Edits to a nanobody against a putative cro-like protein from Lactobacillaceae

Target sequence: MKKEINLALIRERRLKRGFSNEDMAKSLGLASSDKYFRREHGIYKFQASELPALSKKLGIPLEKFFI

Starting nanobody (VHH) sequence: QVQLVESGGGLVQAGGSLRLSCAVSGRTFGVYLMGWFRQAPGKEREFVATIDWADGYALYADSVKGRFTISRDTAKNMVFLQMNSLKIEDTALYYCAVRLPLVYSNSLRASAYNYWGQGTQVTVSS

Computed backbone of the complex, before any changes:
Amino acid sequence: MKKEINLALIRERRLKRGFSNEDMAKSLGLASSDKYFRREHGIYKFQASELPALSKKLGIPLEKFFI
Amino acid sequence: QVQLVESGGGLVQAGGSLRLSCAVSGRTFGVYLMGWFRQAPGKEREFVATIDWADGYALYADSVKGRFTISRDTAKNMVFLQMNSLKIEDTALYYCAVRLPLVYSNSLRASAYNYWGQGTQVTVSS
Repeated sequence: MKKEINLALIRERRLKRGFSNEDMAKSLGLASSDKYFRREHGIYKFQASELPALSKKLGIPLEKFFI
Repeated sequence: QVQLVESGGGLVQAGGSLRLSCAVSGRTFGVYLMGWFRQAPGKEREFVATIDWADGYALYADSVKGRFTISRDTAKNMVFLQMNSLKIEDTALYYCAVRLPLVYSNSLRASAYNYWGQGTQVTVSS
């Protein structure tokens, strides 16, 4: 069974912490806020190398990202 | 059960403007994205614009960037598409669509959206 990333949890936590798409893009080393938006809304997948920074920024353990 | 009703389409001369509206009703709790798609005769339905319901961040297709603006009114459960500097190539049936959370698919693809309206025709003449 292929695991999916819980995009709703990521979005909910970002909004709760008051981070913009730009804040998240900077934290993940992405070139623009549009690149973060595309990930949060399933246009692109988060890369494995981005997940540790995502976990740290949002305070979500890596294993909790997966459904 | 989400219902979407588009309005505001019509005939307009090239260079003109139109404003499309989409009224959203039914079970709207949990809506994440709203989007506009369009379909010209003999072509696939294509992405135009999308907006995050919570914070209003918008993404546009390259072909409409700078000319079209998507916006939303969360109090009225409405989404709008302001279309300026219209071109003949913008002629199409325009659809409003809603995406619910936890769908992993590409938000630029029509298959990523769960509910659709019946569409409103925009015709741009020279």

Residues are numbered sequentially along each chain, without an antibody numbering scheme. The target site combined charged helical residues (R11, R14, D34, R38, E40), the rings of F37 and H41, and loop residues including E4, G42 and I43. All structures and outcomes here were computed, and none was tested experimentally. Each design was made from the best so far, called the parent, and compared with it; edits always refer to the nanobody.

Design 1, carrying L33F in CDR1 and L59G in CDR2, was predicted to diminish binding. In the parent, L33 lay against target H41, and L59 against target D34, F37 and R38. The variant could not be placed reliably, but glycine would remove the latter side-chain packing, and phenylalanine might crowd the histidine.

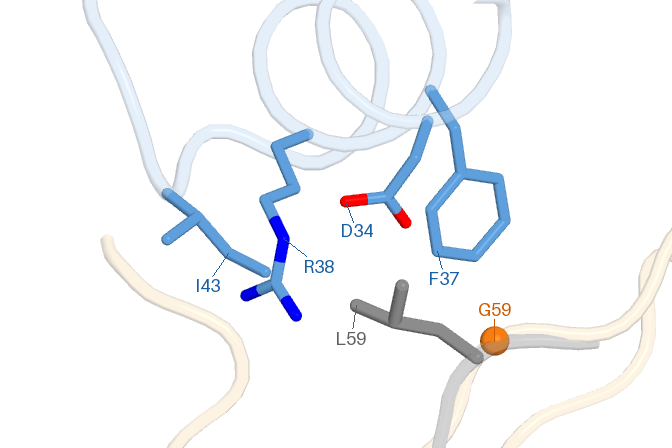
L59G near target D34, F37, R38 and I43, with the old side chain gray, the new one orange and target residues blue. In every panel, a dashed line is a polar contact in that particular model; the description keeps to bonds found in a majority of the models.

Design 2 combined D52I in CDR2 with L108M in CDR3 and was expected to reduce affinity sharply. D52 had formed a salt bridge with target R11 and a hydrogen bond with target H41, while L108 touched target I43. No dependable pose emerged. Isoleucine can make neither polar interaction, which plausibly outweighed any relief from removing a negative charge near target E40.

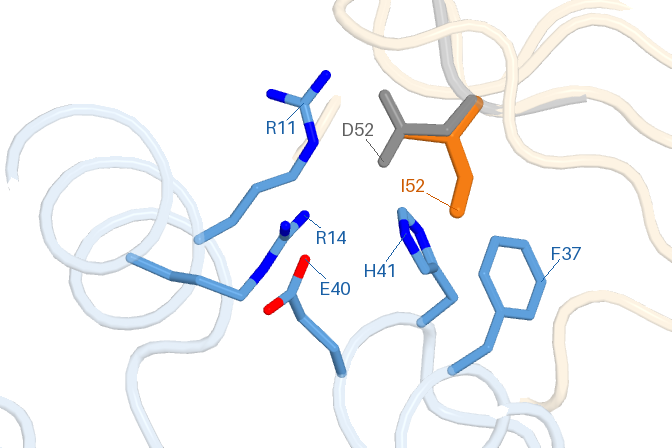
D52I, laid onto the parent's pose, with target R11, R14, F37, E40 and H41.

T50L and L108F, in design 3, were predicted to diminish binding. Both enlarged a contacting side chain: T50 in CDR2 rested on target F37, and L108 on target I43. Space may have been limited, although the pose was too uncertain to show this.

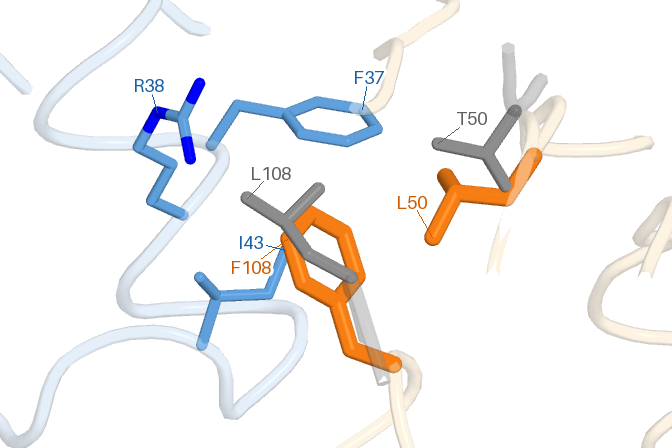
L108F and T50L near target F37, R38 and I43.

For design 4 (T50Y, R99Y, N106Q), affinity was expected to fall. Tyrosine added considerable bulk at the position facing target F37. In CDR3, R99 had only grazed target H41, whereas N106 packed against target I43. Without a trustworthy pose, the cause remained open.

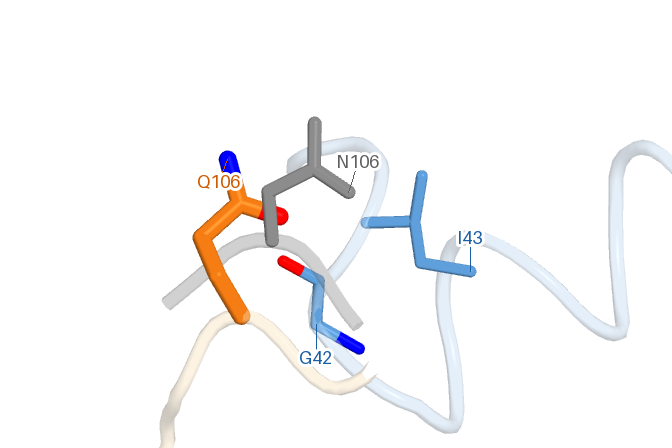
N106Q beside target G42 and I43.

Design 5 paired Y57M in CDR2 with N106L and was predicted to diminish binding. Y57 had packed against target N21, S33 and F37 and hydrogen-bonded to target S33 and D34, including the D34 backbone. The new contacts were uncertain, but methionine lacks both the ring and the hydroxyl suited to this partly polar patch.

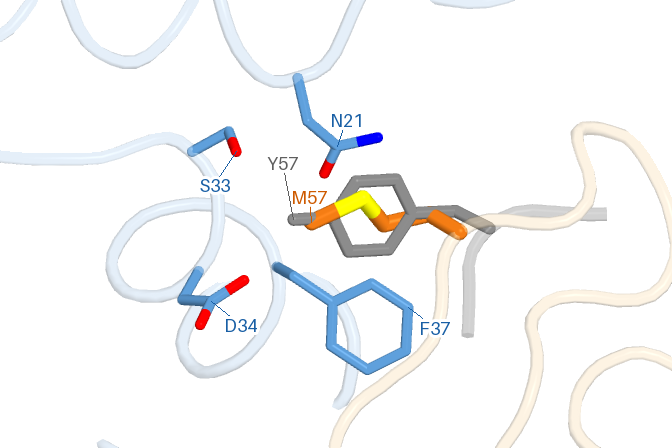
Y57M among target N21, S33, D34 and F37.

With Y57L and N106L, design 6 was expected to reduce affinity greatly, and it too lacked a reliable pose. It differed from design 5 only at position 57, suggesting that branched leucine was a poorer substitute for tyrosine than flexible methionine.

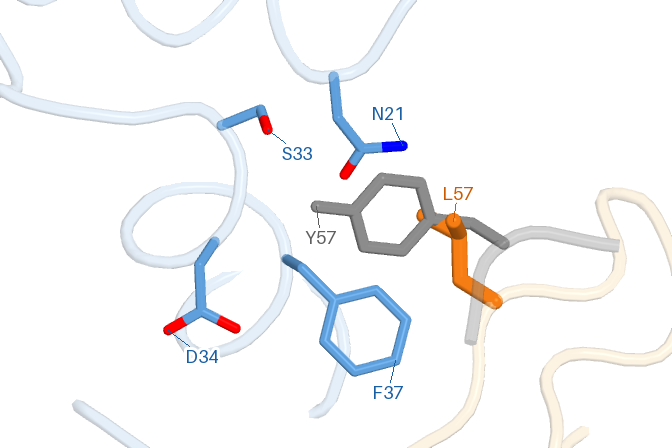
Y57L among target N21, S33, D34 and F37.

Design 7 introduced A54K in CDR2 and S107L in CDR3, leaving predicted binding about the same. K54 touched target L15 as alanine had, and nanobody D55 gained contact there too. L107 exchanged serine's hydrogen bond to the target H41 backbone for packing on target H41 and I43, possibly an even trade. The starting nanobody remained the parent.

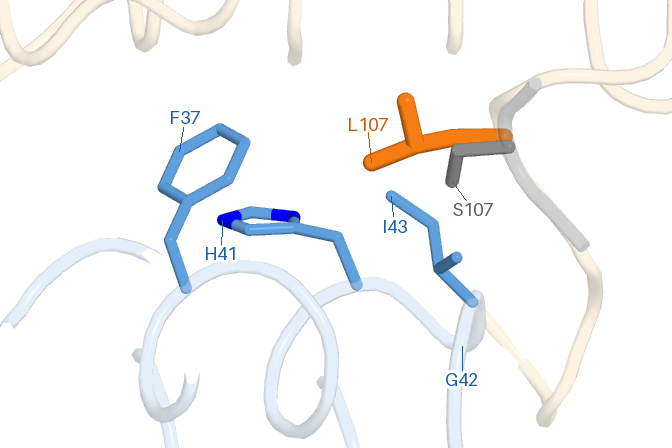
S107L beside target F37, H41, G42 and I43.

D52L and Y57S, in design 8, were predicted to diminish binding severely. Together they removed the carboxylate that paired with target R11 and the ring that lay on target F37. Losing both may explain why no convincing pose was found.

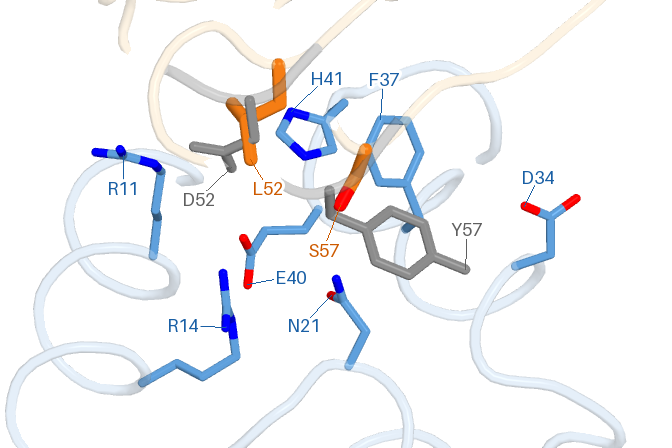
D52L and Y57S with target R11, R14, N21, D34, F37, E40 and H41.

Design 9 (T50N, D52Q, Y57H) was expected to reduce affinity. Its pose was unresolved, although all three side chains could still form hydrogen bonds. Polarity alone seemed insufficient: glutamine has no charge to offer target R11, histidine is shorter than tyrosine, and asparagine lacks threonine's methyl group for packing near target F37.

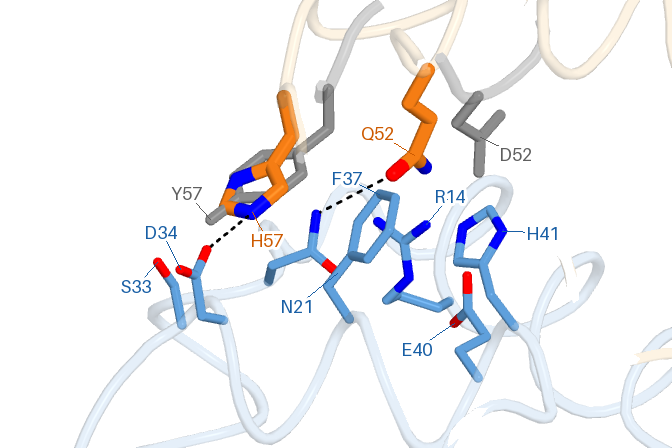
Y57H and D52Q with target R14, N21, S33, D34, F37, E40 and H41.

A large loss of binding was predicted for design 10, containing D52S, L102D and L108Y. It gave up the salt bridge to target R11, put a charge where CDR3 brushed target N6 and A8, and enlarged the residue facing target I43. No reliable pose was available to separate these effects.

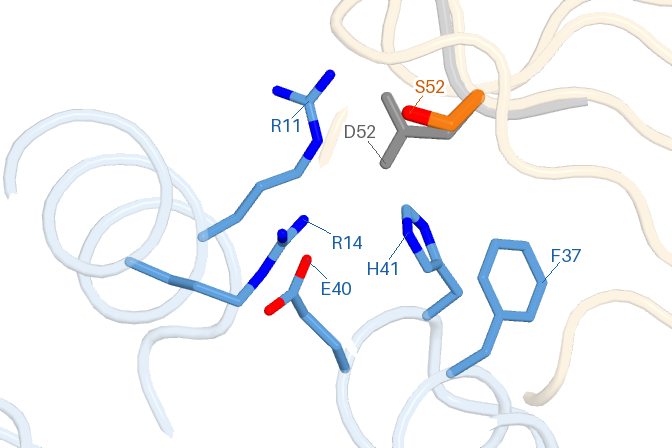
D52S, laid onto the parent's pose, with target R11, R14, F37, E40 and H41.

Design 11, with L59V and S105Y, was expected to reduce affinity. Valine shortened the side chain reaching target D34, F37 and R38, while tyrosine replaced a CDR3 serine that scarcely met target H41 and G42. The variant's own contacts could not be established.

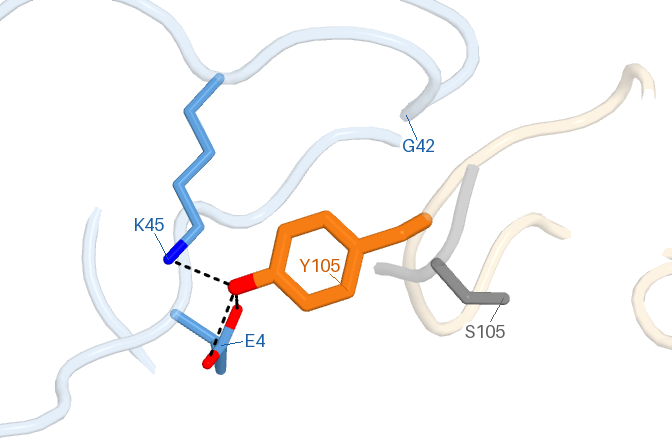
S105Y near target E4, G42 and K45.

V103A and S105F, both in CDR3, left the expected affinity of design 12 essentially unchanged. F105 packed on target H41, so a ring could be accommodated here, at least alongside A103. Position 103 made only glancing contacts, with target L7 before and target I5, N6, L7 and I67 afterward. Neither edit was kept.

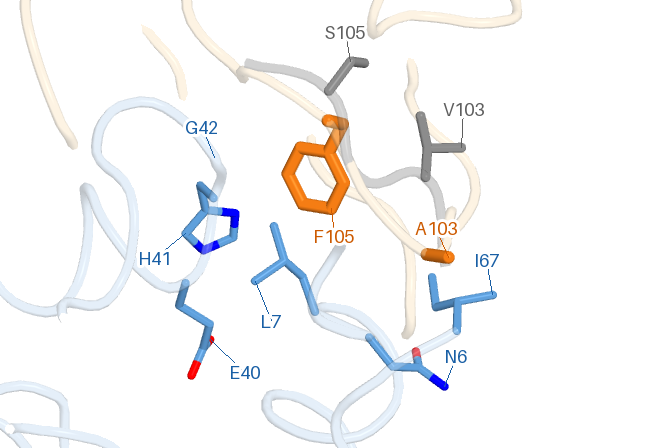
S105F and V103A, with the parent laid onto the new pose, near target N6, L7, E40, H41, G42 and I67.

Design 13 carried L102S and S107F and was predicted to boost binding. F107 gave up the hydrogen bond to the target H41 backbone but packed against target F37, H41 and I43, and nanobody Y104 gained contact with target G42. S102 lost leucine's marginal contacts. The added packing may have helped, though neither edit was tried alone. This design became the parent.

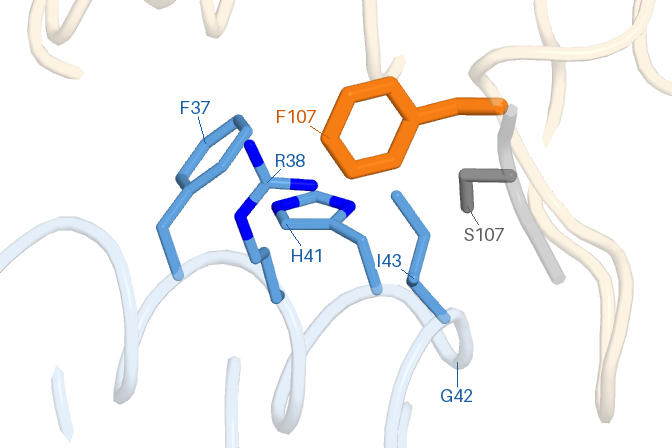
S107F beside target F37, R38, H41, G42 and I43.

R99K and F107A, in design 14, were expected to enhance affinity. R99 had hydrogen-bonded to the target H41 backbone in the parent, whereas K99 made no persistent contact. A107 lost the ring's packing but formed a backbone-to-backbone hydrogen bond with target H41. Nanobody Y57 gained packing on target D34, and N106 took over from Y104 against target G42. The loop may have settled more favorably, and a large residue at 107 was evidently dispensable. Both edits were carried forward.

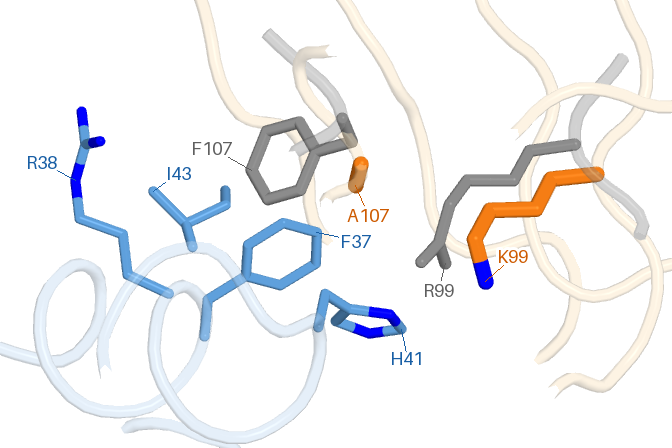
F107A and R99K near target F37, R38, H41 and I43.

Design 15 combined D55A and Y57D in CDR2 and was predicted to diminish binding markedly. A55 lost the salt bridge to target R14 and most contact with target L15. D57 still touched target F37 and hydrogen-bonded to target N21, but no longer engaged target S33 or D34, whose charge might repel it. A new hydrogen bond from nanobody Y32 to target H41 apparently did not compensate.

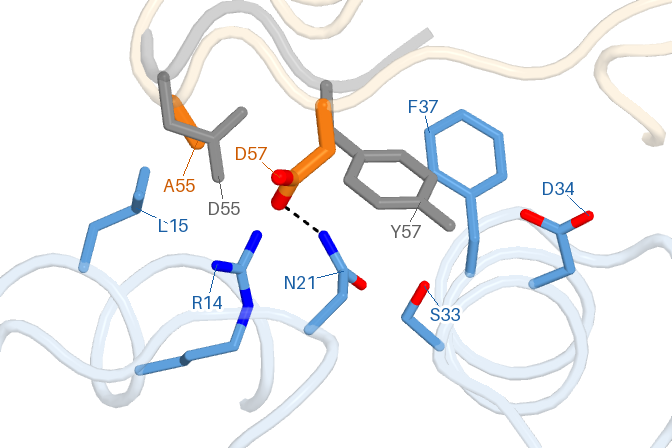
Y57D and D55A with target R14, L15, N21, S33, D34 and F37.

For design 16 (D52T, L59F, S105G), reduced affinity was expected. In this parent, D52 formed salt bridges with both target R11 and R14; threonine made neither. F59 extended leucine's packing on target F37 and R38 to target D34 and I43, while nanobody Y57 lost its packing on D34. Position 105 stayed peripheral. The missing salt bridges offered the likeliest explanation.

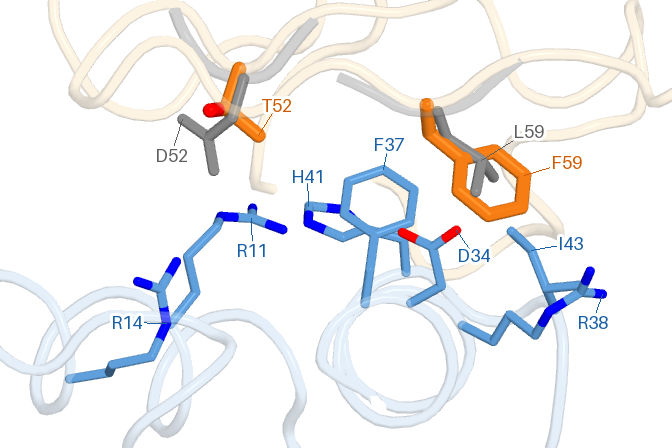
L59F and D52T with target R11, R14, D34, F37, R38, H41 and I43.

Y104T, A110P and A112S, all in CDR3, were predicted to boost binding in design 17. Tyrosine had packed on target E4 and I67; threonine kept the E4 contact and added a hydrogen bond to it, as suits a hydroxyl beside a carboxylate. Positions 110 and 112 made no steady target contact before or after, but could have influenced loop shape, so the gain could not be assigned to one edit. All three entered the new parent.

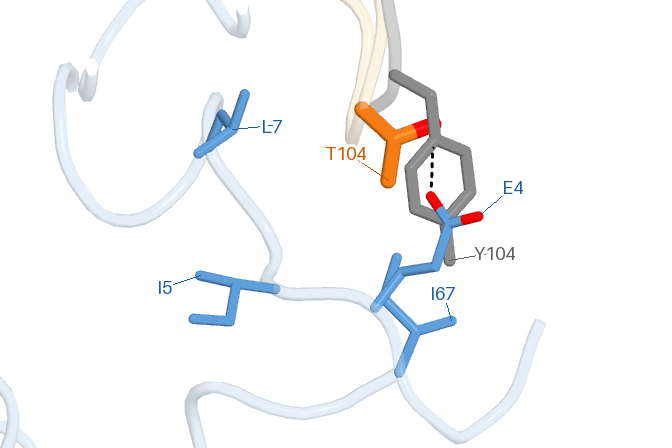
Y104T near target E4, I5, L7 and I67.

Design 18, bearing L33H, D55Y and L108Y, was expected to reduce affinity substantially. It removed the charge paired with target R14 and put polar rings in place of the leucines contacting target F37, H41 and I43. The pose was unreliable, and any of these changes might have contributed.

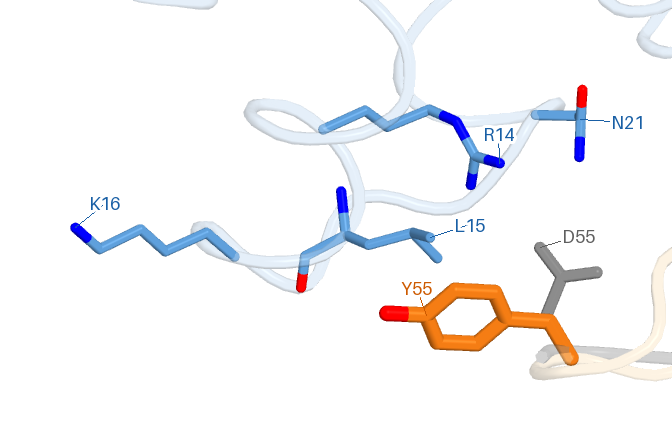
D55Y, laid onto the parent's pose, with target R14, L15, K16 and N21.

Design 17 was the best overall, with a confidently modelled interface and far stronger predicted binding than the start. It retained R99K, L102S, Y104T, S107A (by way of phenylalanine), A110P and A112S, all in CDR3.

Final sequence: QVQLVESGGGLVQAGGSLRLSCAVSGRTFGVYLMGWFRQAPGKEREFVATIDWADGYALYADSVKGRFTISRDTAKNMVFLQMNSLKIEDTALYYCAVKLPSVTSNALRPSSYNYWGQGTQVTVSS

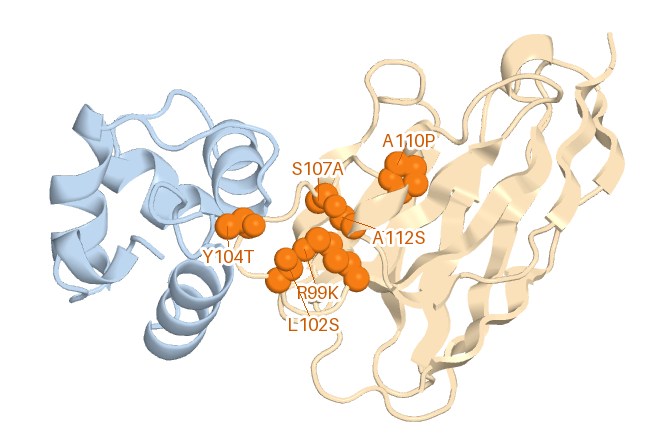
The final complex, with the target pale blue, the nanobody pale orange and side chains that differ from the start as orange spheres.

The predictions favored aspartates at nanobody positions 52 and 55, facing target R11 and R14, and tyrosine at 57, packing on target F37 and hydrogen-bonding to target S33 and D34. Around target F37, H41 and I43, they favored keeping the moderately sized L33, T50, L59, N106 and L108. Every design replacing one of these eight residues fared worse, although always with other edits present.

CDR3 offered more latitude. The preferred loop had a small hydroxyl side chain at 104 for target E4, and backbone hydrogen bonds from V103 and A107 to target L7 and H41. The predictions argued against removing the acidic charges, replacing the tyrosine at 57, or assuming that larger side chains and more packing would improve the fit.